The target is a NIF system FeS cluster assembly NifU C-terminal domain-containing protein from Chloroflexota.

Target sequence: MGDNPPEFPVQEQMEALIGQLDSYISHYHGGGVEMLSFDGHTVRVRLGGACLGCPLSPVTLHGWVEGTIHQFFPNVVVLEEK

Starting nanobody, numbered sequentially along the chain: EVQLVESGGGVVQPGGSLRLSCAASGFDIKFGILSWVRQAPGKGPEWVSWILGLGGYAFYADSVKGRFTISRDNSKNTLYLQMNSLRPEDTALYYCATDLPPDGGFFSSSQGTLVTVSS

Predicted complex (target, then binder):
């Protein structure tokens, strides 16, 4: 990918991206992703949500969520919390 | 099977306009993140624009802001790129891609559609 998305409002951009990921995961894989915080450098997420019995691998879901975020925000640190 | 098929490329004079289409099948673009990427001869891929499948949140490379508009029609499962005020440096193979295919991972079109801007 070339240029990064616009700088501001970067909080709203991350919220929209996480919402899109949540909608996708809920529809195709069950579970979800929730953004807990974002300070411009680190985004904290919770994966799985209400679908704790889903067959999704936690490692595969984390890596894929992180990879998608990095495509648009390559310098953001992504942390998963339980 | 996920497929993305581009169309709408061609030869146009500087200052002209073209509209590209990307027809998707095998998934609902409402749940995807869709992008236009271009590759000029002898150059690496360059991200042009992306759009969320939900809402109208779109982003553009600085080189195309104000001239290109990305859009989608979820009912036709189709992504568009309206290109106005075209310049010779916009000459490239344009292809669409998604980061959110149903089976996970990244997917991009294999074909693309060629845009040539020359007088």

However plausible, the structures and binding effects described here are computed, not measured.

The first variant changes binder lysine 30 to glutamate and glycine 32 to alanine, and is predicted to be harmless. Position 30 hydrogen-bonds to target Gln20 through its backbone, which may explain why reversing the charge matters little. Position 32 still only grazes Gln20. The starting design remains the reference.

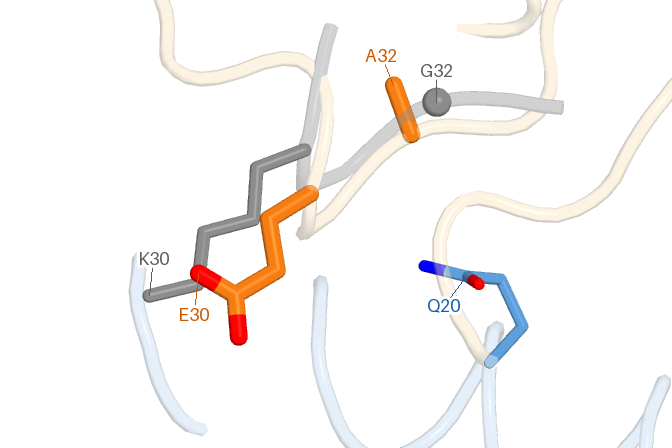
Lysine 30 to glutamate and glycine 32 to alanine beside target Gln20, with old side chains gray, new ones orange and target residues blue. These views use one predicted model apiece and draw its polar contacts as dashes; the text follows the consensus of the predictions, so the two can differ.

Mutating glycine 55 to serine is expected to enhance affinity greatly. Glycine has no stable contact, whereas serine brushes target Ala16 and Gln20. Binder Gly32 gains a backbone hydrogen bond to Gln20, and binder Phe59 reaches target Phe72, although binder Leu54 stops packing against Gln20. Since serine touches so little, it may act by restricting a flexible loop. This variant becomes the reference.

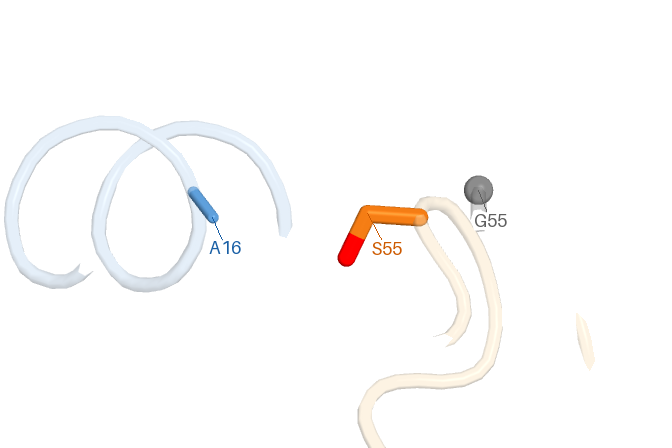
Glycine 55 to serine, near target Ala16.

A variant combining aspartate 28 to serine with serine 55 to glycine is predicted to bind much worse. Position 28 loses a backbone hydrogen bond to target Tyr28, and the contacts that arrived with binder Ser55 disappear. The return to glycine could account for the whole decline, leaving the effect of Ser28 unresolved.

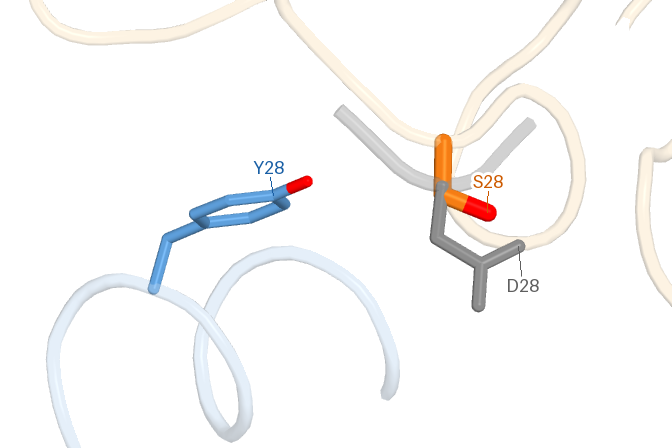
Aspartate 28 to serine, near target Tyr28.

Pairing phenylalanine 31 to tyrosine with serine 55 to glycine is expected to reduce affinity sharply. Either ring lies against target Ser23, Tyr24, His27 and Tyr28, but the contacts associated with binder Ser55 vanish again. Glycine is the likelier cause, and the reference keeps its serine.

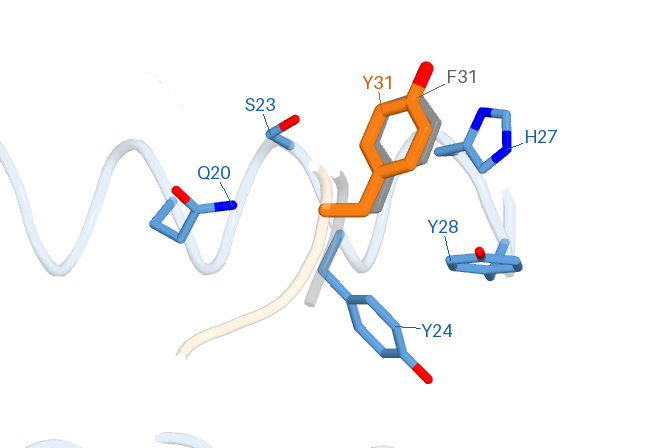
Phenylalanine 31 to tyrosine, with target Gln20, Ser23, Tyr24, His27 and Tyr28.

Changing leucine 54 to valine and phenylalanine 59 to serine is predicted to be harmful. Valine keeps the backbone hydrogen bond to target Gln20 and adds packing there. Serine, however, only skims target Gln13, where the ring covered both Gln13 and Phe72. Lost nonpolar surface is a plausible cause, though the mutations are not separated.

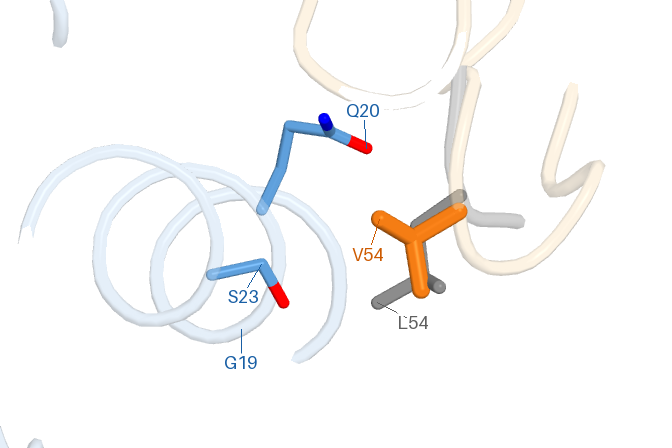
Leucine 54 to valine, with target Gly19, Gln20 and Ser23.

Proline 101 to tryptophan is predicted to be tolerated. Both residues rest against target Trp64, and the larger ring finds no additional steady partner. With no advantage from the extra bulk, the reference is unchanged.

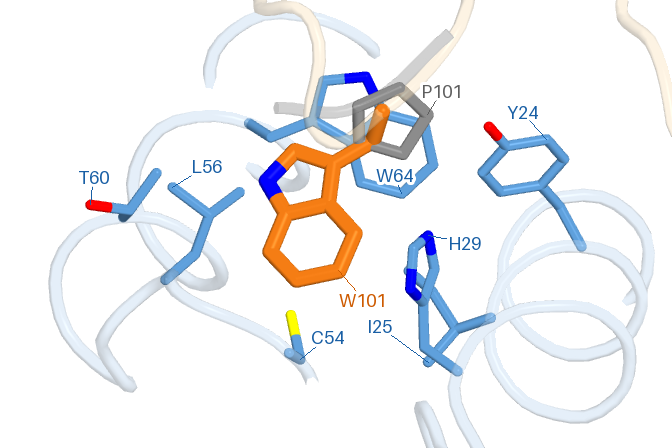
Proline 101 to tryptophan, among target residues including Tyr24, Leu56 and Trp64.

Together, glycine 32 to asparagine and tyrosine 57 to histidine are predicted to be advantageous. Position 32 exchanges its backbone bond to target Gln20 for packing against target Tyr24 and a hydrogen bond to Tyr28. Where tyrosine 57 met target Gln13 and Ala16, histidine meets Phe8, Glu12 and Ala16 and hydrogen-bonds to Glu12, whose carboxylate suits an imidazole donor. Either mutation may supply the gain, and both enter the reference.

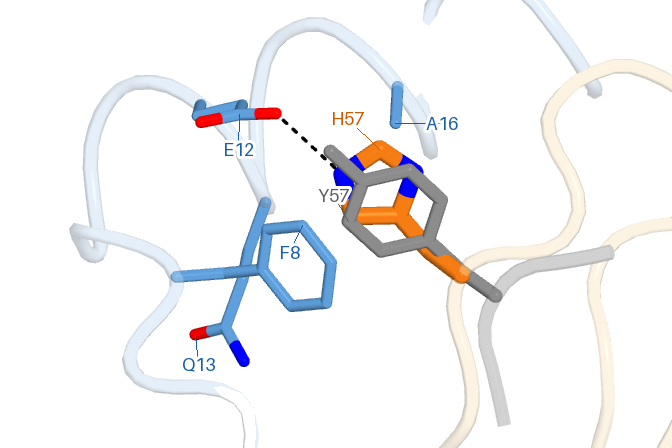
Tyrosine 57 to histidine, with target Phe8, Glu12, Gln13 and Ala16.

Alanine 58 to threonine is expected to leave affinity about the same. Unlike alanine, threonine makes a backbone hydrogen bond to target Gln13, and binder Phe59 picks up target Phe73. Added contacts do not guarantee a better design, and alanine stays.

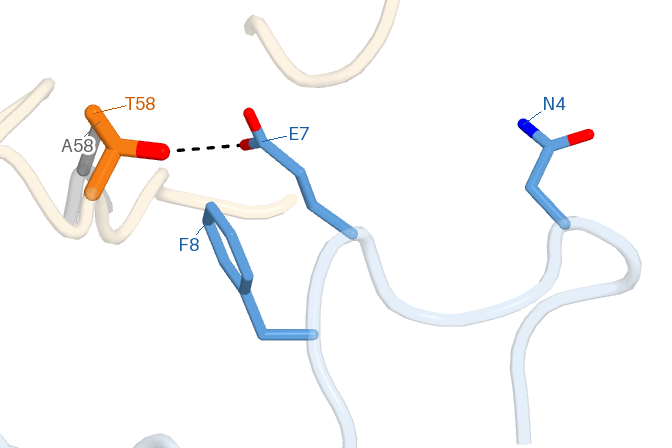
Alanine 58 to threonine, near target Asn4, Glu7 and Phe8.

Mutating phenylalanine 31 to serine is predicted to be very damaging. The backbone bond to target Gln20 survives, but packing against target Ser23 and His27 is lost. The ring apparently covers a stretch of helix that a small polar side chain cannot reach.

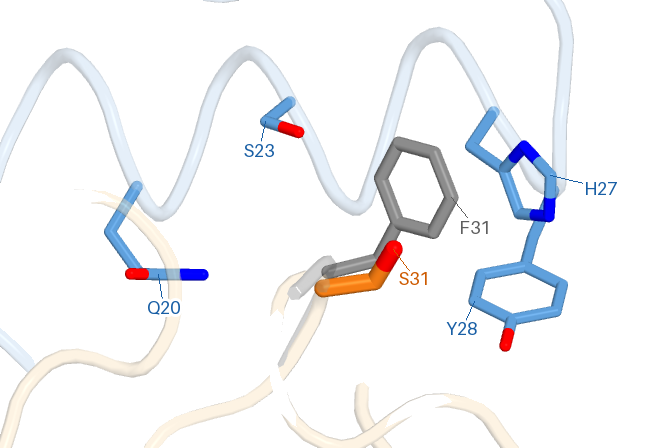
Phenylalanine 31 to serine, with target Gln20, Ser23, His27 and Tyr28.

With leucine 52 to asparagine and leucine 100 to tyrosine, the nanobody is predicted to bind far worse. Leu52 fits against target Ala16, Leu17 and Gln20, whereas asparagine merely grazes target Phe8. Position 100 loses its backbone bond to target Tyr24 and has no lasting partner. The whole binder sits differently, so neither mutation can be blamed alone.

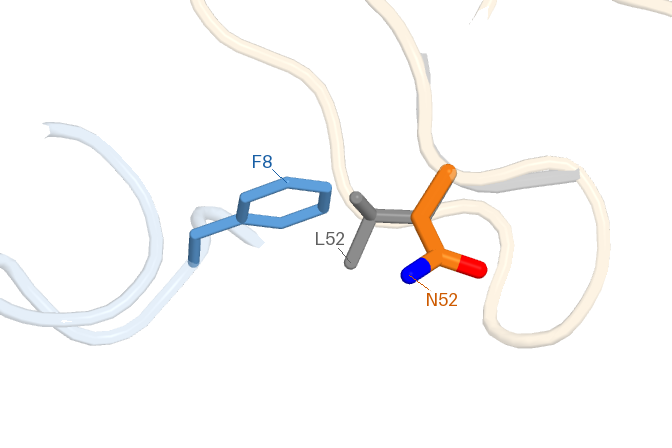
Leucine 52 to asparagine near target Phe8, with the old binder overlaid on the new pose.

Combining leucine 54 to serine with phenylalanine 59 to tyrosine is expected to reduce affinity substantially. Position 54 retains its backbone bond to target Gln20, and position 59 still meets target Gln13 and Phe72. Elsewhere, binder His57 loses its bond to target Glu12, and binder Pro102 leaves target Trp64. The cost may therefore be indirect, and could stem from either mutation.

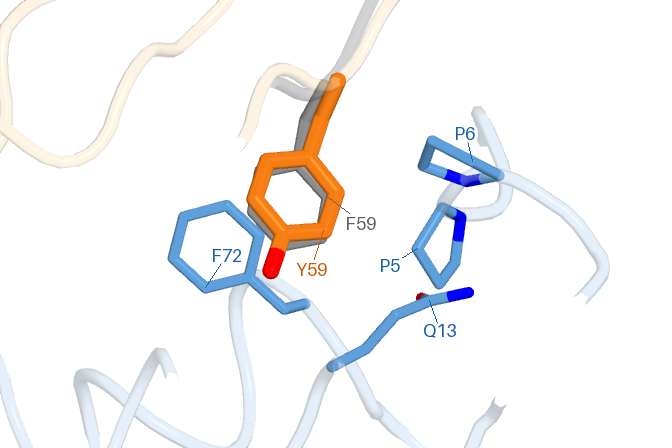
Phenylalanine 59 to tyrosine, with target Pro5, Pro6, Gln13 and Phe72.

The variant carrying isoleucine 33 to valine and leucine 54 to tryptophan is predicted to bind much worse. Valine still contacts target Phe72, while tryptophan keeps the backbone bond to target Gln20 and adds packing against Ser23. These contacts do not explain the decline.

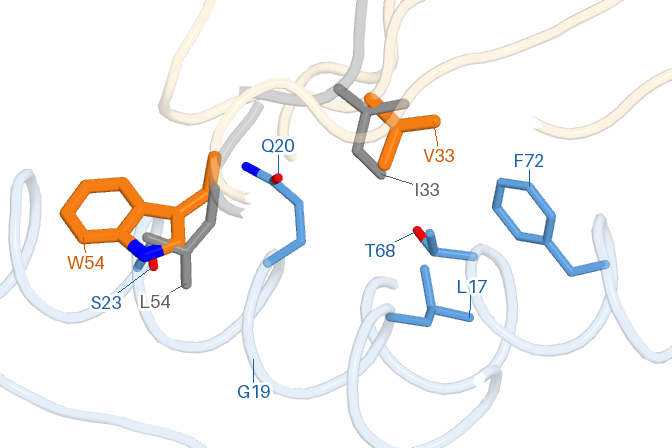
Isoleucine 33 to valine and leucine 54 to tryptophan, with target residues including Gln20, Ser23 and Phe72.

Phenylalanine 27 to leucine is predicted to be harmless. Either side chain makes only glancing contact with target Tyr28, suggesting that the interface asks little of this position. The reference retains phenylalanine.

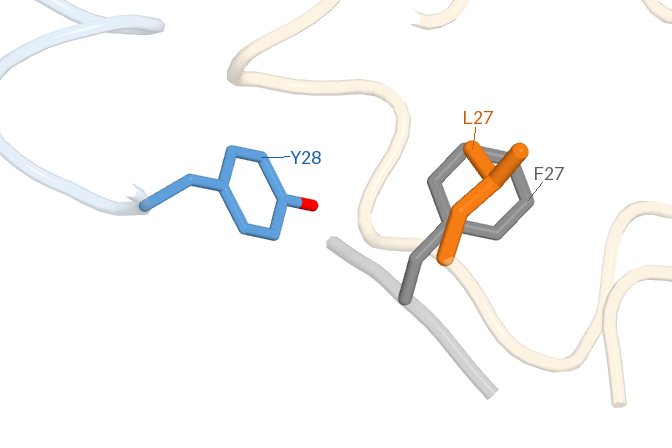
Phenylalanine 27 to leucine, near target Tyr28.

Changing phenylalanine 59 to valine is predicted to be very harmful. Valine still reaches target Phe72 but loses Gln13, and binder His57 gives up both its packing and its hydrogen bond with target Glu12. The phenyl ring seems to bridge two target helices while helping to position the nearby histidine.

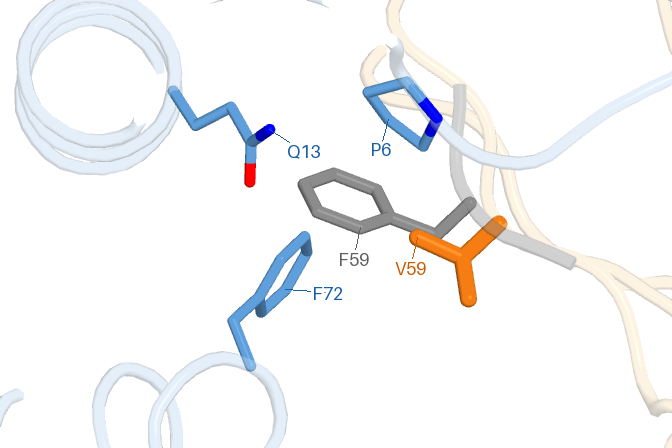
Phenylalanine 59 to valine, with target Pro6, Gln13 and Phe72.

Isoleucine 33 to threonine is predicted to be severely damaging. Isoleucine lies against target Phe72, but the variant cannot be placed reliably on the target, so its contacts are unknown. A shorter side chain bearing a hydroxyl may be poorly suited to this nonpolar spot.

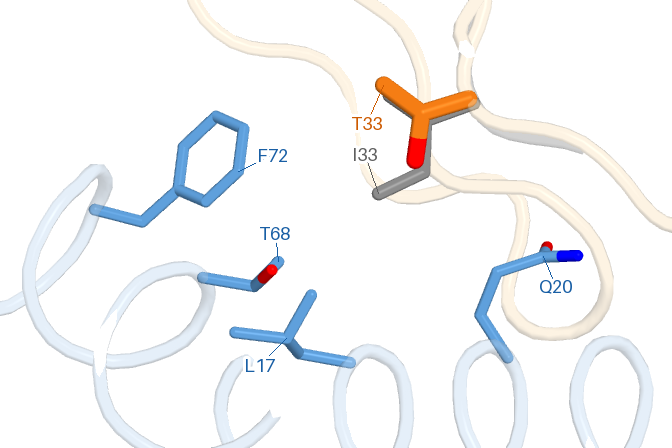
Isoleucine 33 to threonine, overlaid on the reference pose, with target Leu17, Gln20, Thr68 and Phe72.

Mutating proline 101 to glycine is predicted to be helpful. In the current reference, proline lightly touches target Tyr24 and His29, and glycine is similarly peripheral at Tyr24 and Trp64. However, binder Asn32 gains a backbone bond to target Gln20, and binder Pro102 reaches target Ile25. Greater backbone freedom may let the loop settle, a freedom that tryptophan would offer less of. Gly101 joins the reference.

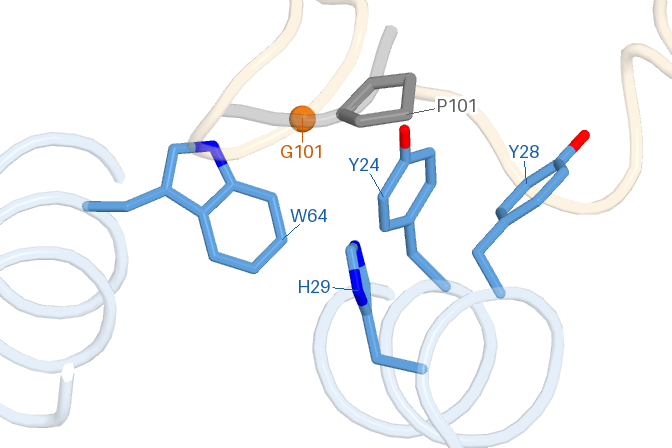
Proline 101 to glycine, with target Tyr24, Tyr28, His29 and Trp64.

Glycine 53 to threonine is expected to have little effect on affinity. Threonine preserves the backbone bond to target Gln20 and adds a side-chain hydrogen bond, while binder Leu54 packs against the same glutamine. The cost of removing water from the hydroxyl may offset these gains, and the mutation is not carried forward.

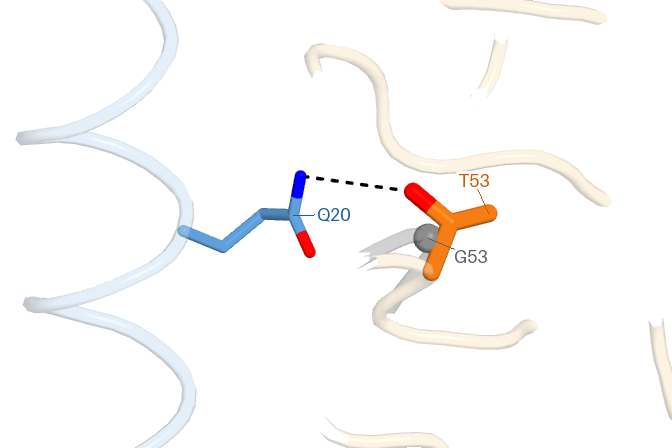
Glycine 53 to threonine, beside target Gln20.

Asparagine 32 to methionine is predicted to be tolerated. Methionine keeps the backbone bond to target Gln20 and the packing against Tyr24, and extends to target Tyr28. A polar side chain thus appears unnecessary here, but methionine brings no clear benefit and the reference stands.

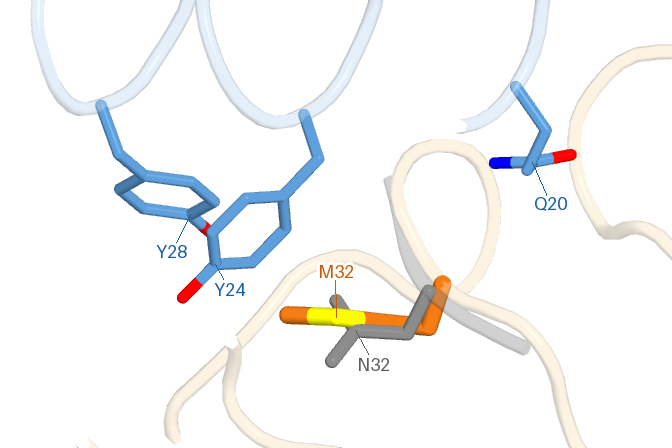
Asparagine 32 to methionine, with target Gln20, Tyr24 and Tyr28.

The best design combines glycine 32 to asparagine, glycine 55 to serine, tyrosine 57 to histidine and proline 101 to glycine. It is predicted to bind far better than the start, and its interface is modelled with confidence.

Final sequence: EVQLVESGGGVVQPGGSLRLSCAASGFDIKFNILSWVRQAPGKGPEWVSWILGLSGHAFYADSVKGRFTISRDNSKNTLYLQMNSLRPEDTALYYCATDLGPDGGFFSSSQGTLVTVSS

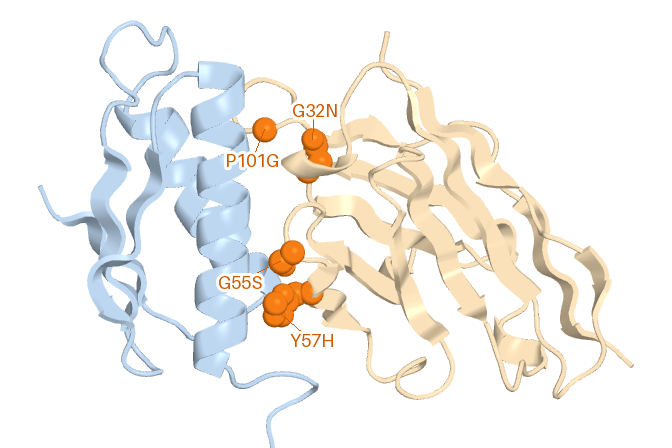
The final complex, with the target pale blue, the binder pale orange and side chains that differ from the start as orange spheres.

The predictions favor a binder that surrounds target Gln20 with backbone hydrogen bonds, here from positions 30, 31, 32, 53 and 54, and covers the neighboring helical surface with nonpolar side chains. They favor an aromatic ring at 31 against target Ser23 and His27, isoleucine at 33 against target Phe72, and phenylalanine at 59 across target Gln13 and Phe72. Leucine at 52 over target Ala16 and Leu17, and histidine at 57 facing target Glu12, also appear suitable, although both are tested only in paired mutations. Loop shape seems to matter too, with serine preferred to glycine at 55 and glycine preferred at 101, beside the binder Pro102 that lies against target Tyr24, Ile25, Leu56 and Trp64.

The predictions argue against small side chains at binder positions 31 and 59 and against threonine at 33. They also suggest caution in replacing binder Leu54, since every paired variant that does so fares worse. Positions 27, 32, 53 and 58 accept the single substitutions tried, but extra contacts there bring no clear gain in predicted affinity.